# Reading a minibinder's interface with MprA, variant by variant

The surface this binder covered on MprA, a transcriptional repressor from Rhodobacterales, combined helices, short stretches of strand and loops. It offered hydrophobic side chains along one helix, exposed backbone for hydrogen bonds, and several arginines. The binder was a helical miniprotein of 78 residues.

Target sequence: MDRLANLLNAAATAISDAQAMSMARHADLKPSNTGAILTLGQHSALTLSELARIIGLSHSATVRLIDGLADKGLARRGDGQDRREVAISLTIKGLRLYADLRQAQSEILIPLTEGLTPMERATLEVALSRILAALTKSRQSADHICRFCDEGVCGQDDCPVEIQAVALSRA

Starting binder sequence: SSEMRPYRLRYPAVLTELAARRDFAGLADYSREQLAVVAAAMAAGDPDEADDLPRSRENLENLLREVVALDAEQRRQQ

The predicted pose of the binder on its target:
């Protein structure tokens, strides 16, 4: 392992731990619950199958997760009026939790880059984009990587994960 | 081609901002406006959006019902 790989490992681990601790302060959330809230706050009316694929859980585990969120008043199932798979969405309480989780994310991440020069920021963005493209192995892995992303920050045309996922689907 | 469709059913940022501020009157107004937009899209018959529009309508109807209840509760506590 070279010096750059070692630093990347340490930074990724420390950032992941800091985010997990910050988000755990919000209503005893497990990491999978956090991923579900962040996903449902961005995507209205997902099906259980779509949500399970994004958060990386089995269908049955996703059912149990959503039932737990519903018991806390954070999520709801739709009525299922036409035999189609029912939609999962956030309640207003769930949307407020989503906003709190996004703020907690920003409070961890933004200060980490404040000391960087404009050149260092630009170089890091390019390097992170290439690393994210390399980590993207399929549409499934792309959806999973992005479950914690604020997709409004990067457009679909500029997201390195989405660009790579589209390229892989055409190969 | 629909490879990028996971992004088309997003909550707009204004909705989550209104929720964070507990602006329930604003959320109700927004939800009613969006229900009218969805109704117009369904009447236009866009086949690419057909399956997602009924789910979006149901979600917005549920949000509106919830927001009216929350607004009434907030007013009673003031």
């Amino acid at each position: 392992m070279d010096r750059l790989a070692n630093l990347l490992n340490a930074a990724a681990t420390a950032i992941s731990d800091a985010q997990a601790m910050s988000m755990a302060r919000h209503a005893d959330l497990k990491p999978s619950n956090t991923g579900a809230i962040l996903t449902l706050g961005q995507h209205s009316a997902l099906t259980l199958s779509e949500l399970a694929r994004i958060i990386g859980l089995s269908h049955s585990a996703t059912v149990r997760l959503i039932d737990g969120l519903a018991d806390k008043g954070l999520a709801r199932r739709g009525d299922g009026q036409d035999r189609r798979e029912v939609a999962i969405s956030l309640t207003i309480k769930g949307l407020r939790l989503y906003a709190d989780l996004r703020q907690a994310q920003s409070e961890i991440l933004i200060p980490l880059t404040e000391g960087l020069t404009p050149m260092e920021r630009a170089t890091l963005e390019v390097a992170l984009s290439r690393i994210l493209a390399a980590l993207t192995k399929s549409r499934q892995s792309a959806d999973h990587i992005c479950r914690f992303c604020d997709e409004g920050v990067c457009g679909q045309d500029d997201c390195p994960v989405e660009i790579q996922a589209v390229a892989l689907s055409r190969a | 081609s629909s490879e990028m469709r996971p992004y088309r059913l997003r909550y707009p940022a204004v909705l989550t901002e209104l929720a964070a501020r507990r602006d329930f009157a604003g959320l109700a107004d927004y939800s009613r406006e969006q229900l009218a937009v969805v109704a117009a899209a369904m009447a236009a018959g866009d086949p690419d959006e057909a399956d997602d529009l009924p789910r979006s309508r149901e979600n917005l109807e549920n949000l509106l019902r919830e927001v009216v209840a929350l607004d009434a509760e907030q007013r009673r506590q003031q």

All structures and effects described here came from computational prediction, and none was measured. Each variant was compared with the baseline, meaning the best design up to that point.

## 1. E66Y

E66Y was predicted to impair binding severely. In the binder's third helix, Glu66 had formed a salt bridge with target Arg76, rested against Thr91 and Ile92, and hydrogen-bonded to the Ile92 backbone. With tyrosine, the binder could not be placed reliably, perhaps because a neutral ring is a poor substitute for a carboxylate.

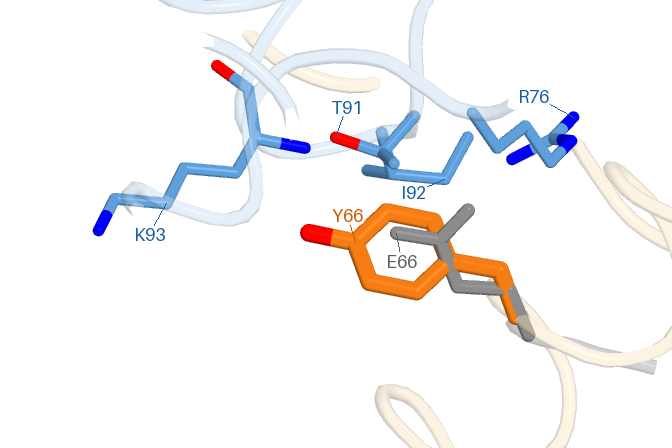
E66Y overlaid on the baseline pose, with the old side chain gray, the new one orange, and target Arg76, Thr91, Ile92 and Lys93 blue. These views use one predicted model apiece and draw its polar contacts as dashes; the text goes by what most predictions agree on, which may be fewer bonds.

## 2. R10A

R10A left computed binding about the same and was not kept. Arg10, in the binder's first helix, had lain against target Gln42. Alanine preserved that contact and added a hydrogen bond between their backbones, while a similar bond between binder Leu9 and target Ser44 disappeared. The long side chain appeared dispensable.

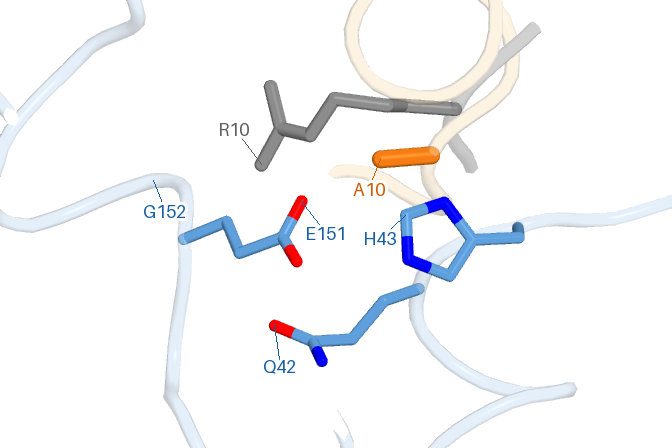
R10A beside target Gln42, His43 and Glu151.

## 3. L9G/R10L

L9G/R10L came out level with the baseline, which stayed in place. The binder shifted, and both positions let go of the target, giving up hydrogen bonds to Ser44 and contact with Gln42. Binder Thr16 gained a contact with target Ala99, which may have offset the loss.

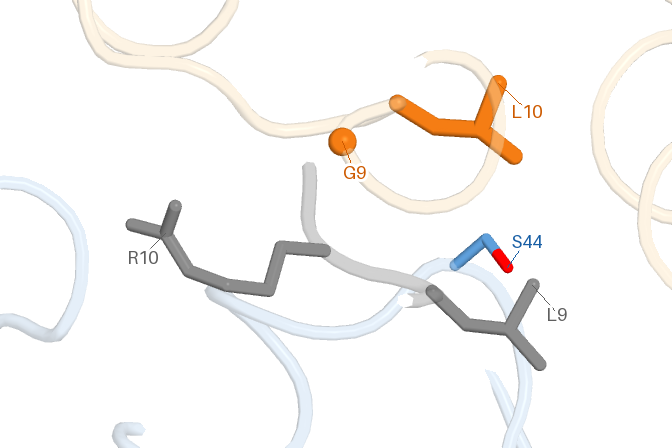
L9G/R10L near target Ser44, with the old binder overlaid on the new pose.

## 4. R22E

With R22E, computed binding went down sharply. Arg22, in a binder loop, had leaned on target Arg96 despite their shared positive charge. Glutamate might seem the natural partner, yet it yielded no trustworthy pose. Arginines can stack against each other, so that packing may have mattered more than the repulsion.

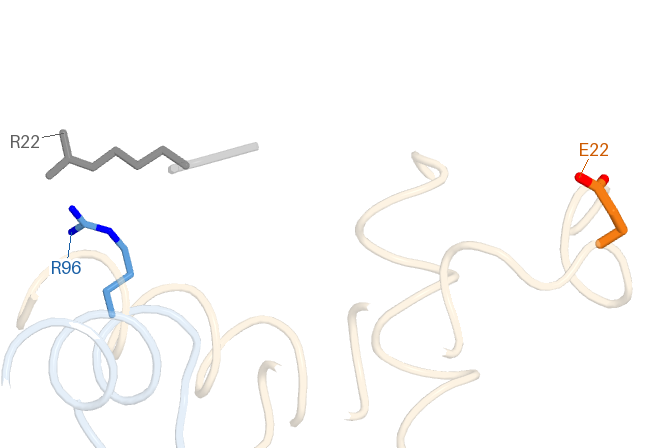
R22E overlaid on the baseline pose next to target Arg96.

## 5. N62I

N62I came out behind in the prediction. Asn62, on the binder's third helix, had sat against target Arg76, and the mutation left the binder's placement uncertain. A branched, wholly nonpolar side chain may have been a poor neighbor for that arginine.

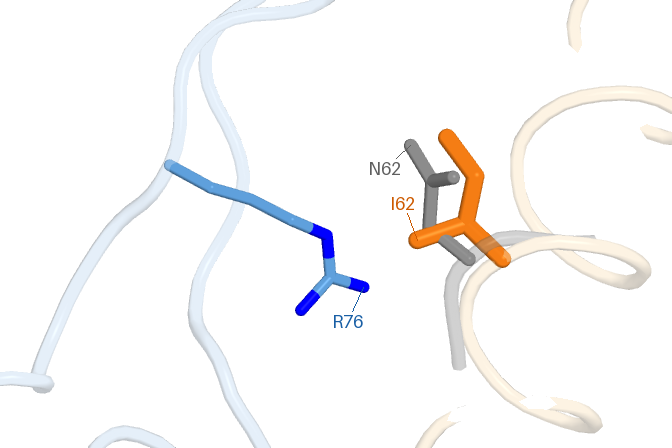
N62I beside target Arg76.

## 6. E66A

E66A sent computed binding far down, and no dependable pose emerged. Alanine could supply neither the charge that paired with target Arg76 nor a side-chain acceptor for the Ile92 backbone. Since a small residue also fared badly, tyrosine's bulk was unlikely to be the whole problem.

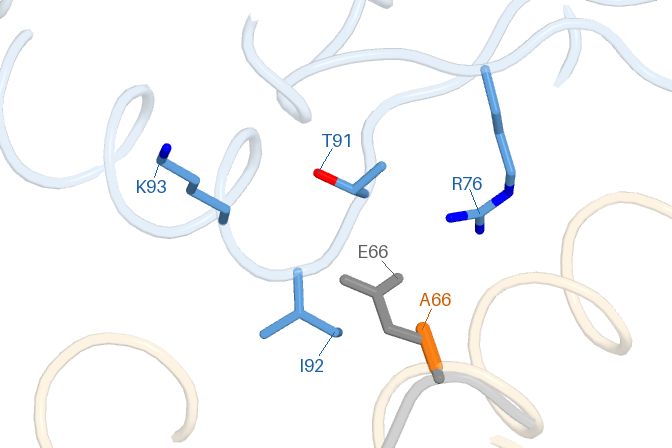
E66A overlaid on the baseline pose among target Arg76, Thr91 and Ile92.

## 7. E66S

E66S was predicted to impair binding greatly, leaving the complex poorly defined. Serine can form hydrogen bonds, but it is short and uncharged, and probably could not reproduce glutamate's links to target Arg76 and Ile92.

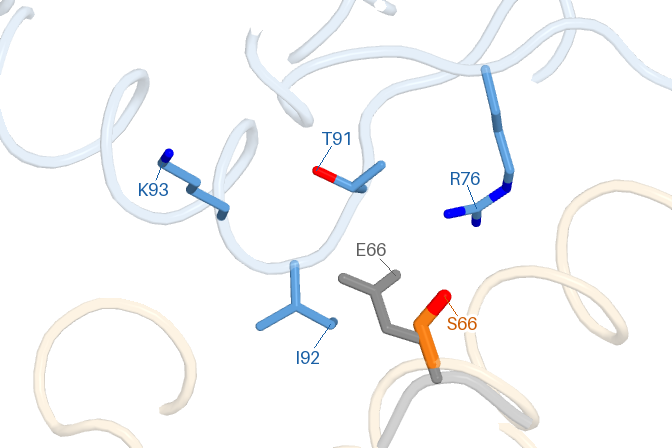
E66S on the baseline pose, with target Arg76, Thr91 and Ile92.

## 8. E66F

E66F came out far behind, with no reliable placement. Phenylalanine might in principle cover target Ile92, but it cannot replace glutamate's polar interactions. Small, polar and aromatic replacements had all fared poorly here, and the starting design remained the baseline.

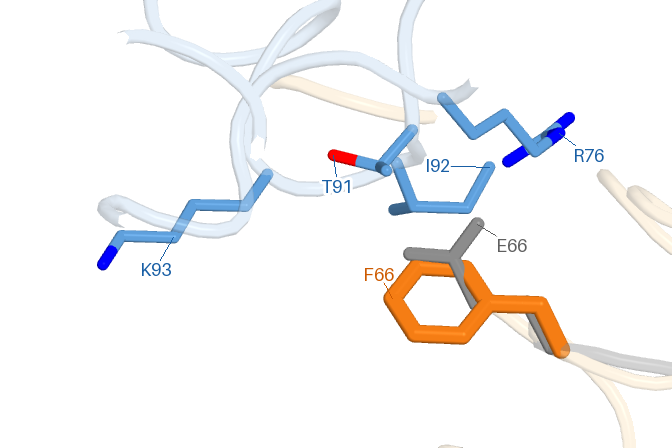
E66F on the baseline pose near target Arg76, Thr91 and Ile92.

## 9. V67A

V67A was predicted to improve binding greatly and became the baseline. Val67, in the binder's third helix, had pressed against target Ile92, whereas alanine only grazed it. Binder Leu63 also lost contact with Ile92, while Phe24 from the second helix gained it. Trimming the valine plausibly let the binder's hydrophobic residues settle more comfortably around this isoleucine.

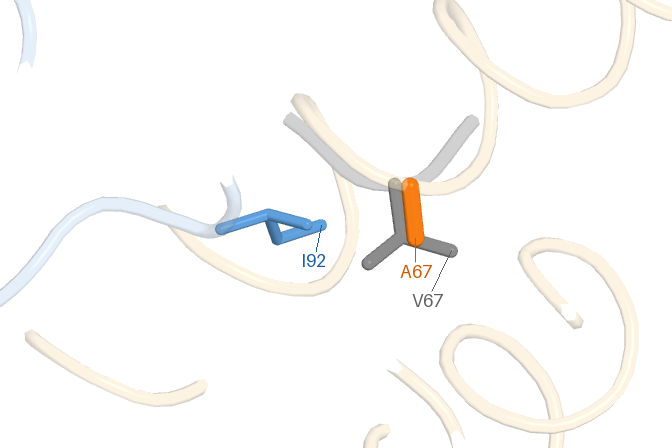
V67A beside target Ile92.

## 10. T16V/D52Q

Computed binding went up with T16V/D52Q, and both mutations were carried forward. In the binder's first helix, valine touched target Tyr98 and Ala99 just as threonine had. Position 52, in the third helix, made no lasting target contact before or after, although nearby Arg55 gained one with target Thr47. This comparison could not assign credit to either mutation.

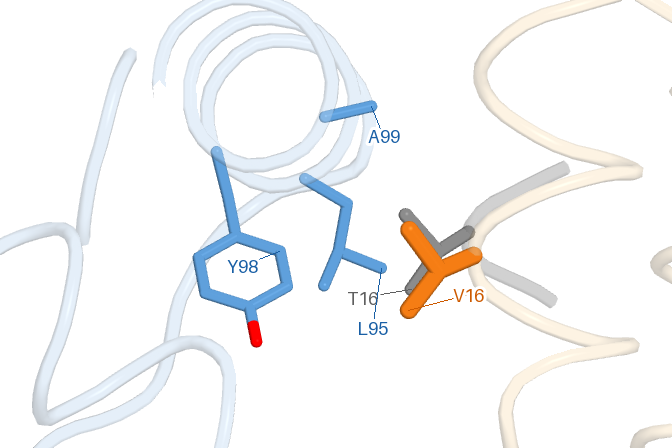
T16V with target Leu95, Tyr98 and Ala99.

## 11. R55L/N62H

R55L/N62H made little difference to predicted binding and was set aside. Binder Arg55 had formed a salt bridge with target Glu50, bonded to the Ala45 backbone and touched Thr47 and Ala87, while lying near the like-charged Arg83. Leucine merely brushed Ser44. Histidine, polar like the asparagine it replaced, maintained contact with target Arg76.

Elsewhere, binder Glu66 lost its salt bridge, suggesting that this link alone did not explain the sensitivity of position 66. Gains may have balanced the losses, among them a hydrogen bond from binder Tyr11 to the target's Leu90 backbone and contact between binder Phe24 and target Arg96.

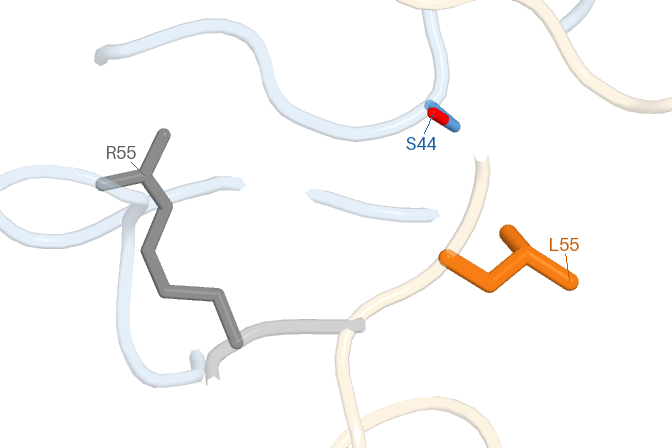
R55L near target Ser44, with the old binder overlaid on the new pose.

## 12. V16T

The reversal V16T left computed binding essentially unchanged, so valine stayed. Both similarly shaped residues fitted against target Tyr98 and Ala99. This hinted that the earlier gain owed something to D52Q, though no direct contact explained how.

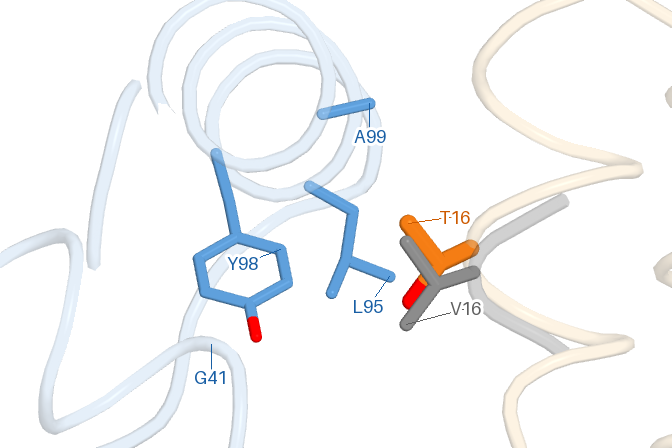
V16T with target Leu95, Tyr98 and Ala99.

## 13. R10L/R22E

R10L/R22E fell far behind in the prediction and gave no convincing pose. In this baseline, binder Arg10 had touched target Gln42 and Glu151 and bonded to the latter's backbone, while binder Arg22 lay against target Arg96. R22E was the likelier cause, since it had been damaging alone and R10L had been tolerated alongside L9G.

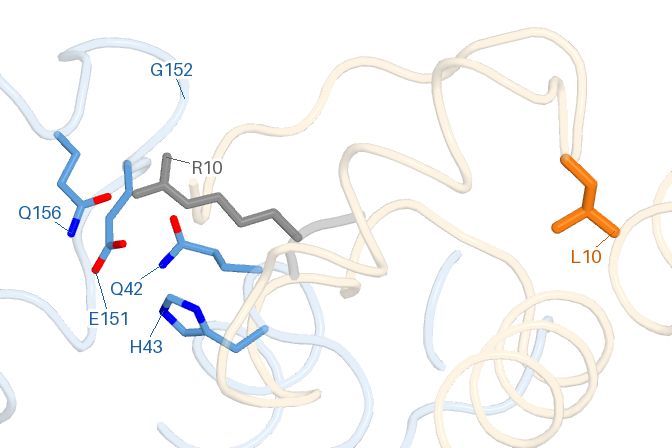
R10L overlaid on the baseline pose near target Gln42, His43 and Glu151.

## 14. E66K/A67E

For E66K/A67E, computed binding dropped steeply and the binder's position became uncertain. Lysine reversed the charge facing target Arg76, while glutamate put a larger, charged group where alanine had skimmed the hydrophobic Ile92. Either could have been harmful, and their effects were not separated.

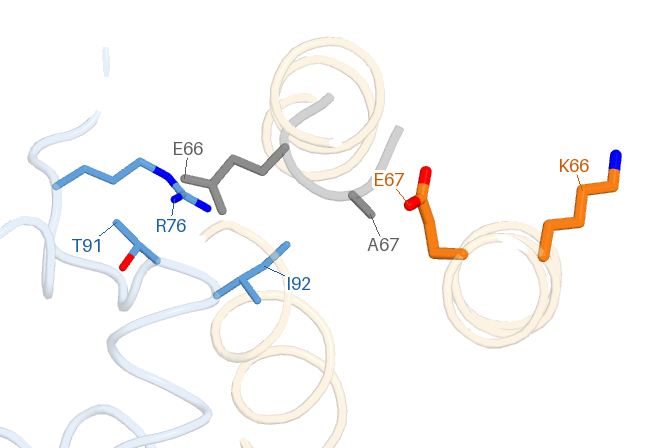
E66K/A67E overlaid on the baseline pose with target Arg76, Thr91 and Ile92.

## 15. E3S/L15F

E3S/L15F roughly tied with the baseline in the prediction and was not adopted. In the binder's first helix, Glu3 had only glancing contact with target Arg139 and Ser169, as did Leu15 with target Leu95. Neither replacement engaged the target consistently, so there was apparently little to lose.

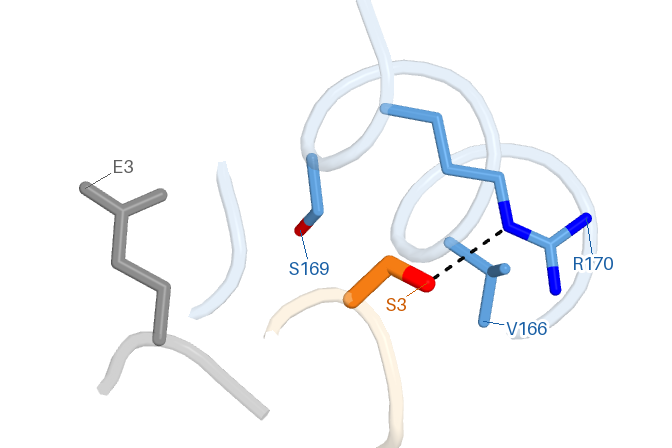
E3S near target Val166, Ser169 and Arg170, with the old binder overlaid on the new pose.

## 16. P12M

P12M came out ahead in the prediction and was kept. Pro12, in the binder's first helix, had made no sustained target contact, but methionine lay along target Gly41, Gln42, His43 and Ser44. Its long, flexible side chain probably covered surface that proline could not reach.

The pose shifted too. Binder Leu9 traded its hydrogen bonds with target Ser44 for packing against Gln42 and Glu151, and binder Tyr11 left target Gly41 and gained a hydrogen bond to Ser44.

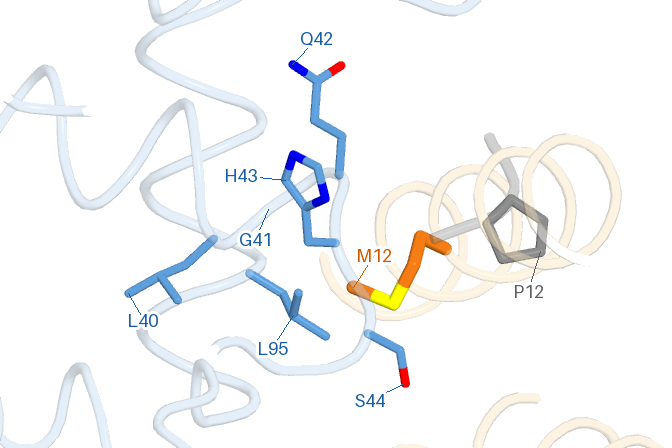
P12M with target Gly41, Gln42, His43 and Ser44.

## What this target wants from a binder

The best design carried P12M/T16V/D52Q/V67A and was predicted to bind far better than the start, in a confidently modelled pose.

Final binder sequence: SSEMRPYRLRYMAVLVELAARRDFAGLADYSREQLAVVAAAMAAGDPDEADQLPRSRENLENLLREAVALDAEQRRQQ

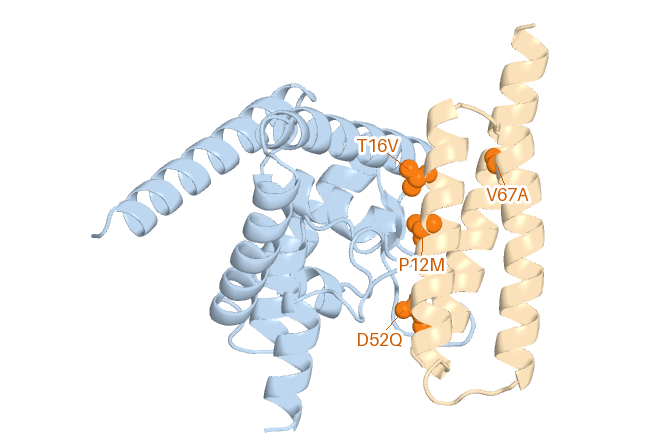
The final complex, with MprA pale blue, the binder pale orange, and side chains that differ from the start as orange spheres.

The predictions favored a hydrophobic cradle for target Ile92, built from binder Phe24, Leu27 and Leu70, with a small alanine at position 67. Beside it, they favored glutamate at binder position 66, reaching both target Arg76 and the Ile92 backbone, and a polar residue such as asparagine at 62. Elsewhere on the binder, they preferred methionine at 12 against the target's Gly41 to Ser44 stretch, and arginine at 22 against target Arg96. Valine and threonine served about equally at 16, and binder positions 3, 9, 10, 15 and 55 each tolerated change in at least one variant.

The predictions argued against replacing binder Glu66, putting isoleucine at 62, or turning Arg22 into glutamate, however attractive that charge swap looked.